Reshaping a nanobody against a Priestia immunity protein

The target was a contact-dependent growth inhibition system immunity protein from Priestia, or possibly one domain of it. The binder was a 123-residue nanobody. Every structure and outcome here was computed, and nothing was measured.

Target sequence: MLEGKFERLRNFLLAYFNQDMESPEGALQEYIEENSEGAISTTLAQINTFLHEDLTEQVKEQFIEDNCDLYFPALELTPVEWLKQVQAELKSTLG

Starting nanobody: QVQLQESGGGLVQAGGSLRLSCAASGRGFSSYVMGWFRQAPGKEREFVTAINSDGDRTNYADSVKGRFTISRDNAKNTAYLQMNSLKPEDTAVYYCAGKLFSVRMSAENVLYWGQGTQVTVSS

Computed backbone of the complex, before any changes:
Amino acid sequence: MLEGKFERLRNFLLAYFNQDMESPEGALQEYIEENSEGAISTTLAQINTFLHEDLTEQVKEQFIEDNCDLYFPALELTPVEWLKQVQAELKSTLG
Amino acid sequence: QVQLQESGGGLVQAGGSLRLSCAASGRGFSSYVMGWFRQAPGKEREFVTAINSDGDRTNYADSVKGRFTISRDNAKNTAYLQMNSLKPEDTAVYYCAGKLFSVRMSAENVLYWGQGTQVTVSS
Repeated sequence: MLEGKFERLRNFLLAYFNQDMESPEGALQEYIEENSEGAISTTLAQINTFLHEDLTEQVKEQFIEDNCDLYFPALELTPVEWLKQVQAELKSTLG
Repeated sequence: QVQLQESGGGLVQAGGSLRLSCAASGRGFSSYVMGWFRQAPGKEREFVTAINSDGDRTNYADSVKGRFTISRDNAKNTAYLQMNSLKPEDTAVYYCAGKLFSVRMSAENVLYWGQGTQVTVSS
């Protein structure tokens, strides 16, 4: 249910924020360069839906942790706080 | 978690200079885009400048270009704002700000705010 509803978000995280990324900034830039505005808009819509979903913070954070290889304590951010920054950056790219 | 503290504000005559500092506590400063906003009484907080994590990209509001310079020292976890040729309209509370990714900074995408330091420019 959660995996199927948010499959696009999962695939985005697995493809770009895995162990092979050079940096989170570079990974996000690569995504933006490789994908159409339509594809980015669709991913952004799913991020927005996910962040507003009626789920506990623990469930949202577990989903992000399971699909993302970032070490969030080094940024001093929770996974949800980090994803909100991703949301904001994609939004500004489409603007 | 990350906390930002500004210093260096004060009273200065028009045409003068001030240097603001923003000290960050916690880890991860070298991963953050740092910036400055300002807010005059009765006005909305407005963007002044930003510098990316490596220090090689900057963004300036048109009203401060050529007069203000942002810099950072990642070894000291500190960002700086050098303000030259100050004008009375620069009078405001100045806030340090942090976000991830790009220097496209707005009040809506800031992750961390400082507490603010007052700058007053007298004619």

Residues are numbered sequentially along each chain, without an antibody numbering scheme. The starting design sat mainly on its CDR3 loop, which lay against a helical face of the target. Nanobody residues L100 and L111 packed on target L77 and Q85, and F101 rested between helices. The nanobody's K99, S102 and R104 gathered around target E89, while R27 and Y32 of CDR1 reached target L75 and E76.

Each step below altered the incumbent, the best design so far, and swaps were carried forward only if they beat it. Swaps always refer to the nanobody.

Step 1. L100R/F101D changed neighboring CDR3 residues. L100 had packed on target L77 and Q85, with a backbone hydrogen bond to Q85, and F101 had touched target E25, L28, Q85, V86 and E89. Given these swaps, the variant was expected to fall far short of the incumbent. No reliable pose emerged. Burying charges is costly, and aspartate would probably be repelled by the target's glutamates, though neither swap could be blamed alone.

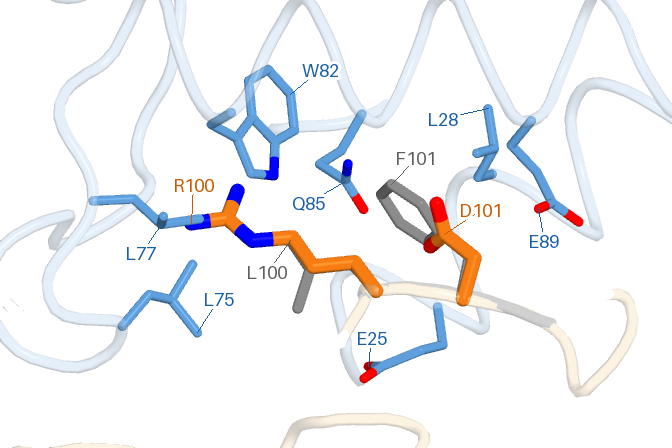
L100R/F101D laid onto the earlier pose near target E25, L28, L77, Q85 and E89, with old side chains gray, new ones orange and target residues blue. Only one of the repeated predictions is pictured each time, with dashes for its possible hydrogen bonds; the discussion ignores those that don't recur across predictions.

Step 2. L111N put a polar amide in place of a CDR3 leucine that lay against target L77 and Q85. The variant was predicted to lose affinity, and its placement was uncertain. Asparagine probably made a poor substitute for leucine's oily surface beside target L77.

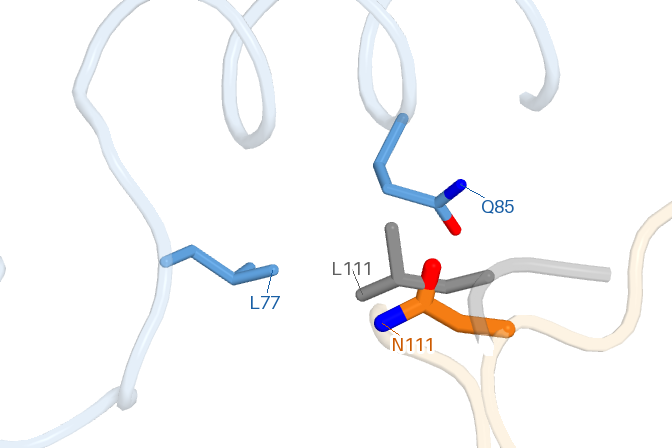
L111N with target L77 and Q85.

Step 3. L100I/Y112I altered two residues that touched target L77. L100 also met target Q85, and Y112 hydrogen-bonded to the backbone of target E76. The nanobody's modelled grip loosened, leaving no trustworthy pose. Isoleucine is hydrophobic too, but it branches close to the backbone, so shape may have mattered at either position.

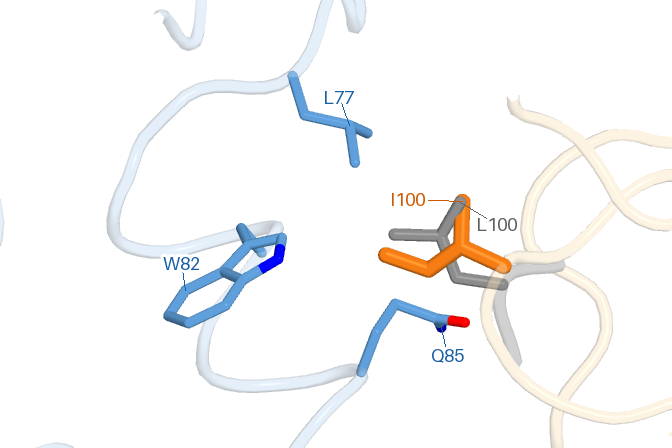
L100I with target L77, W82 and Q85.

Step 4. L100F alone set an aromatic ring where leucine had packed on target L77 and Q85. According to the model, it decreased binding. The variant could not be placed with confidence, but the likely lesson was that this spot suited leucine's size and shape, and that hydrophobicity was not enough.

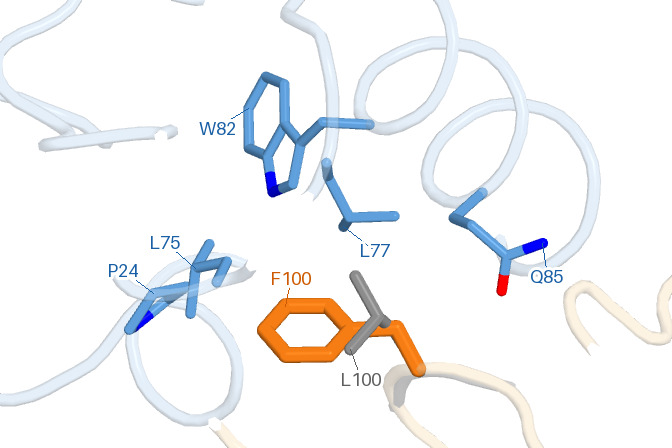
L100F with target P24, L75, L77, W82 and Q85.

Step 5. Y112F removed the hydroxyl from the tyrosine that bonded to target E76's backbone and leaned on target L77. If tested, the prediction went, it should come out ahead of the incumbent, so it was carried forward. F112 made no consistent target contact in this model, which left the gain unexplained, although the tyrosine's hydrogen bond appeared dispensable.

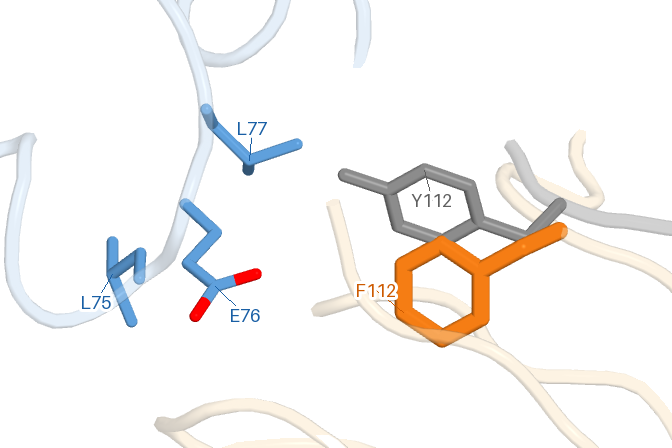
Y112F with target L75, E76 and L77.

Step 6. G28T/K99R replaced a CDR1 glycine that grazed target A74 and the CDR3 lysine that formed a salt bridge with target E89. With both swaps, the variant was expected to bind much less well than the incumbent. No clear pose was found. Arginine kept the positive charge, so either its broader tip fitted badly or threonine disturbed CDR1, or both.

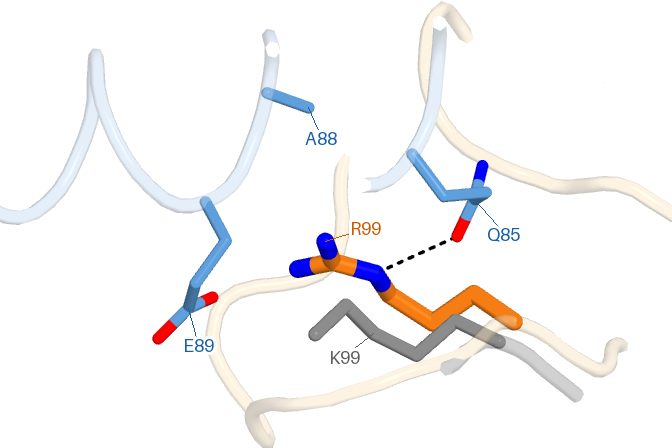
K99R with target Q85, A88 and E89.

Step 7. G28F/R104Y introduced two aromatic rings. G28 had only brushed target A74, whereas R104 had a salt bridge to target E89 and hydrogen bonds to target S92 and T93. Predicted affinity fell, and the docking position became doubtful. Tyrosine cannot replace arginine's charge, a plausible cause, but the new bulk in CDR1 may have contributed.

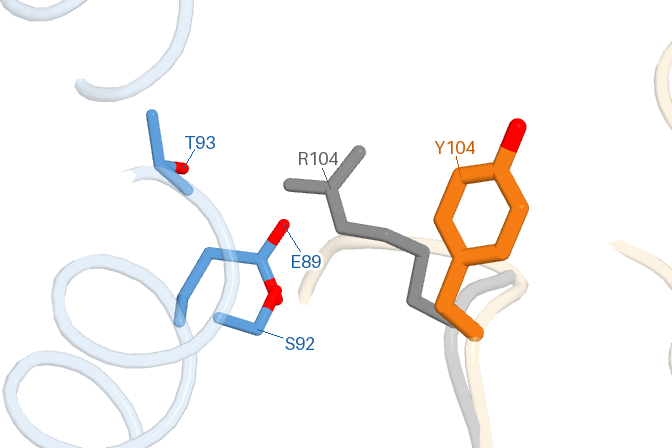
R104Y with target E89, S92 and T93.

Step 8. G26P/F101Y changed a CDR1 glycine at the fringe of target E76, along with the phenylalanine that in the incumbent nestled among target P24, E25, L28, W82, Q85, V86 and E89. The computed grip slackened sharply, with no dependable pose. The pocket may have had no room or partner for a hydroxyl, or proline may have strained CDR1.

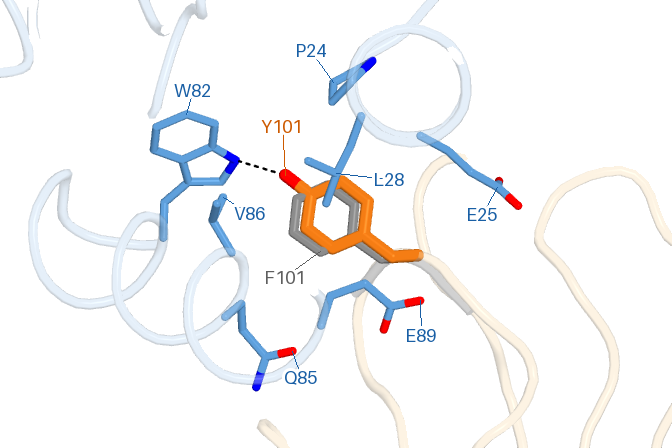
F101Y with target P24, E25, L28, W82, Q85, V86 and E89.

Step 9. F101W alone enlarged the ring in that same pocket, lined by target L28, W82 and V86. The model indicated a large decrease in binding and settled on no convincing pose. Together with the variants carrying aspartate and tyrosine, this suggested a snug site suited to a plain phenyl ring.

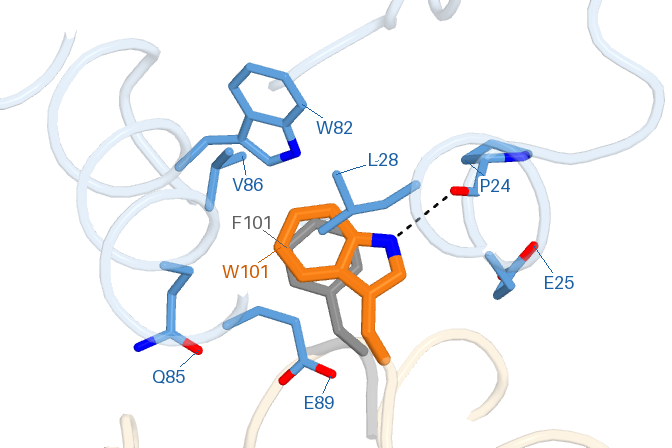
F101W with target P24, E25, L28, W82, Q85, V86 and E89.

Step 10. L111E put a negative charge on the position that packed against target L77 and Q85. In a test, it would be expected to finish behind the incumbent. E111 still touched target L77 and gained a hydrogen bond to target Q85, but it sat close to the like charge of target E81. Nanobody F101 also lost contact with target W82. Repulsion and poorer packing probably outweighed the new bond.

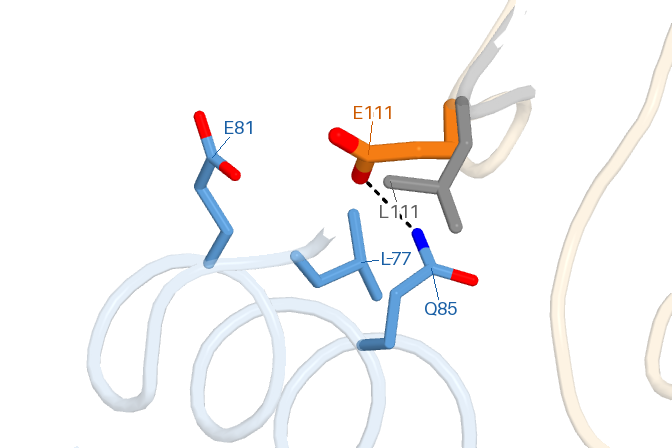
L111E with target L77, E81 and Q85.

Step 11. K99T exchanged the lysine paired with target E89 for a short, neutral residue. The variant was expected to trail the incumbent by a wide margin, and its pose was unresolved. Threonine cannot form that salt bridge. Since the arginine variant also fared badly, lysine's slender reach may have mattered along with its charge.

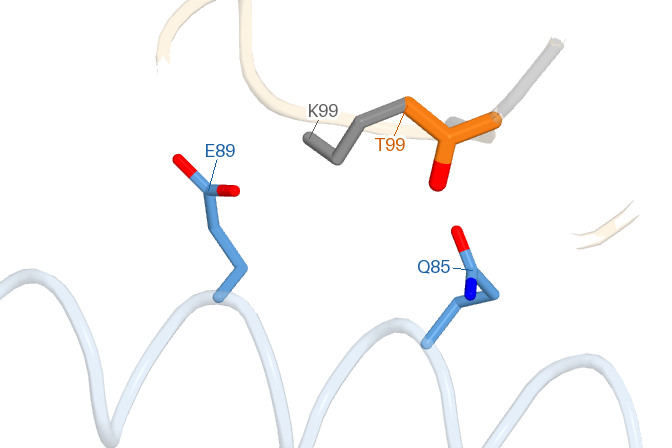
K99T laid onto the earlier pose, with target Q85 and E89.

Step 12. G28S/S106R changed the glycine skimming target A74 and a CDR3 serine with no stable target contact. The variant was predicted to gain affinity and became the incumbent. S28 packed on target L75 and E76, hydrogen-bonding to E76 through both backbone and side chain. Nanobody V2 also came to rest on E76, while Q1 lost a backbone hydrogen bond to it and R27 stopped packing there. R106 found no steady partner. The serine's contacts offered the likelier explanation, though extra positive charge might also have helped against this acidic target.

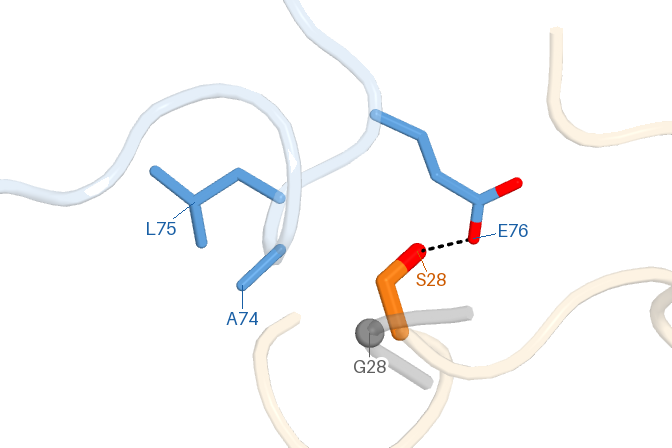
G28S with target A74, L75 and E76.

Step 13. S102T/L111E modified the serine that hydrogen-bonded to target E89 and the leucine resting on target L77 and Q85. The nanobody's predicted hold weakened greatly, and no credible pose remained. L111E alone had cost less in an earlier incumbent, hinting that threonine's extra methyl group added a penalty of its own.

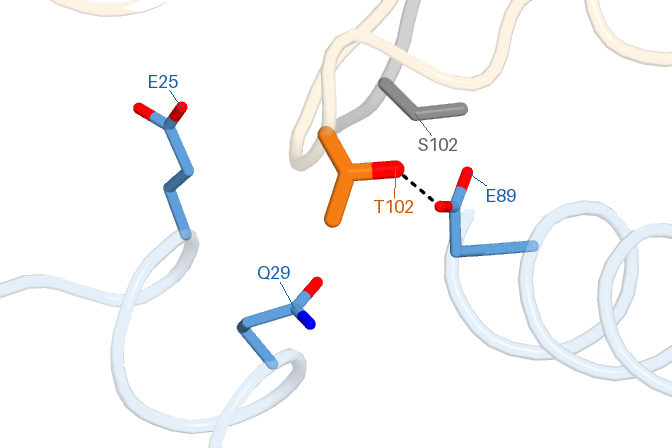
S102T with target E25, Q29 and E89.

Step 14. R27K/S28W reworked CDR1, where R27 had a backbone hydrogen bond to target E76 and S28 both bonded to E76 and packed on target L75 and E76. According to the model, binding dropped steeply. K27 had no lasting contact, and W28 merely packed on E76. Nanobody V2 lost its contact with E76, though Y32 gained packing on target L75. The vanished hydrogen bonds probably mattered, with tryptophan perhaps too bulky to let the loop sit close.

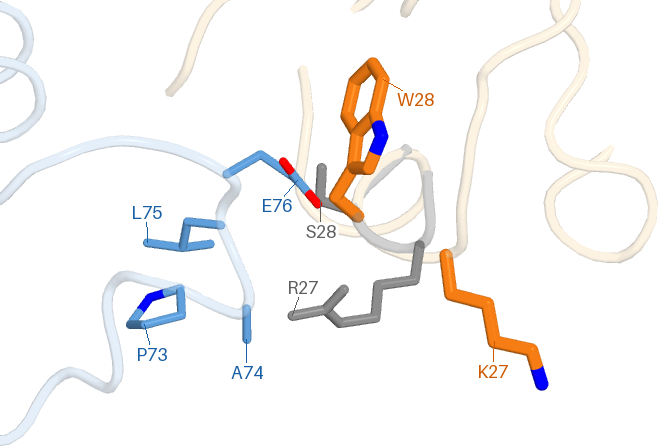
R27K/S28W with target P73, A74, L75 and E76.

Step 15. D54S/N109D changed a CDR2 aspartate with no regular target contact and a CDR3 asparagine whose backbone hydrogen-bonded to target Q85. If tested, the pair should outperform the incumbent, the model suggested, and both swaps were kept. D109 retained the backbone bond and added packing on target A88, while S54 remained out of steady contact. That modest change did not clearly explain the gain, and neither swap was tried alone.

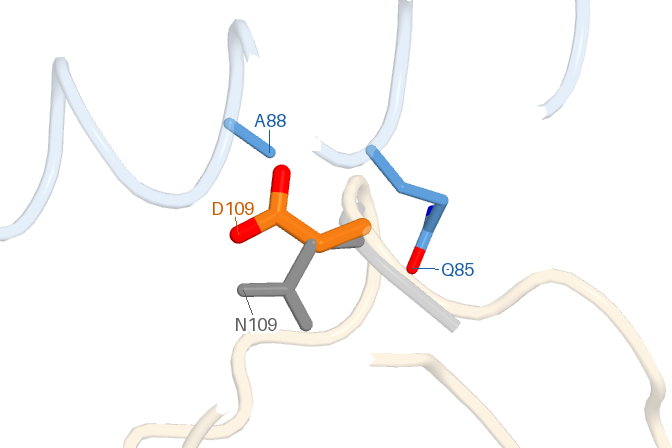
N109D with target Q85 and A88.

Step 16. L100P replaced the leucine that packed on target L77 and Q85 and bonded to Q85 through its backbone. Given proline there, the variant was expected to fall well below the incumbent. P100 still touched Q85 but lost the hydrogen bond and the L77 contact. Proline is short and has no backbone NH, which probably accounted for both losses.

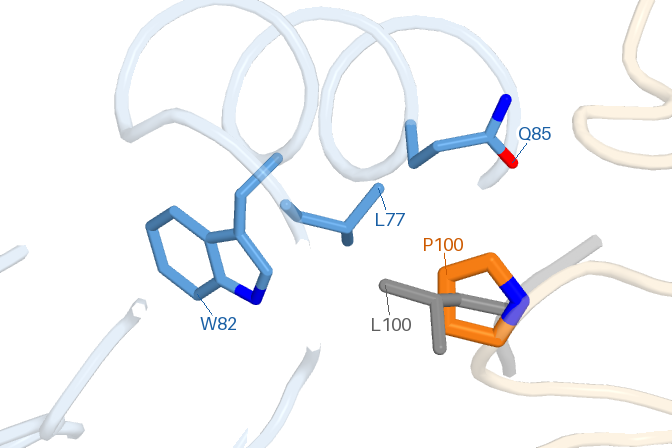
L100P with target L77, W82 and Q85.

The best design overall came from step 15 and carried G28S/D54S/S106R/N109D/Y112F. It was predicted to bind far better than the start, with a confidently modelled interface in which F112 did pack on target L77.

Final nanobody: QVQLQESGGGLVQAGGSLRLSCAASGRSFSSYVMGWFRQAPGKEREFVTAINSSGDRTNYADSVKGRFTISRDNAKNTAYLQMNSLKPEDTAVYYCAGKLFSVRMRAEDVLFWGQGTQVTVSS

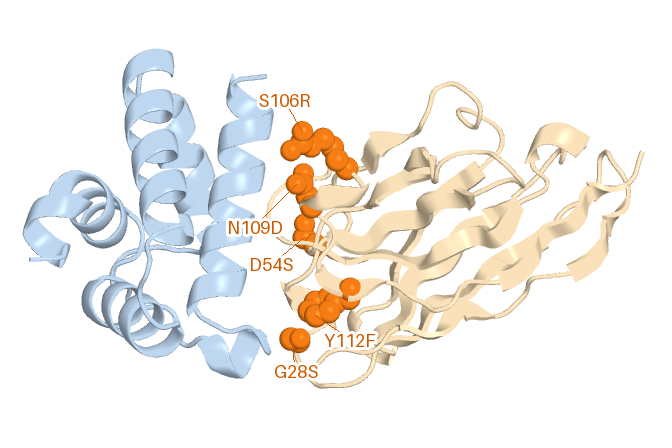
The whole final complex, with the target pale blue, the nanobody pale orange and side chains that differ from the start as orange spheres.

What did this target want? The predictions favored a closely fitted hydrophobic center: nanobody F101 in the pocket around target L28, W82 and V86, with L100 and L111 against target L77 and Q85, and F112 alongside. Around target E89 they favored keeping the nanobody's positive K99 and R104 and its small, polar S102, although only K99 was changed alone. The best design also had a small hydrogen-bonding serine at nanobody position 28 to meet target L75 and E76, and backbone bonds from L100 and D109 to target Q85. Its S28, S54, R106 and D109 all arrived in pairs, so their individual worth remained open.

The predictions argued against a larger ring at nanobody position 101, phenylalanine or proline at 100, removing the charge at 99, and asparagine or glutamate at 111, where a negative charge faced target E81. Less certainly, they also disfavored polar groups in the F101 pocket and bulky residues at nanobody position 28.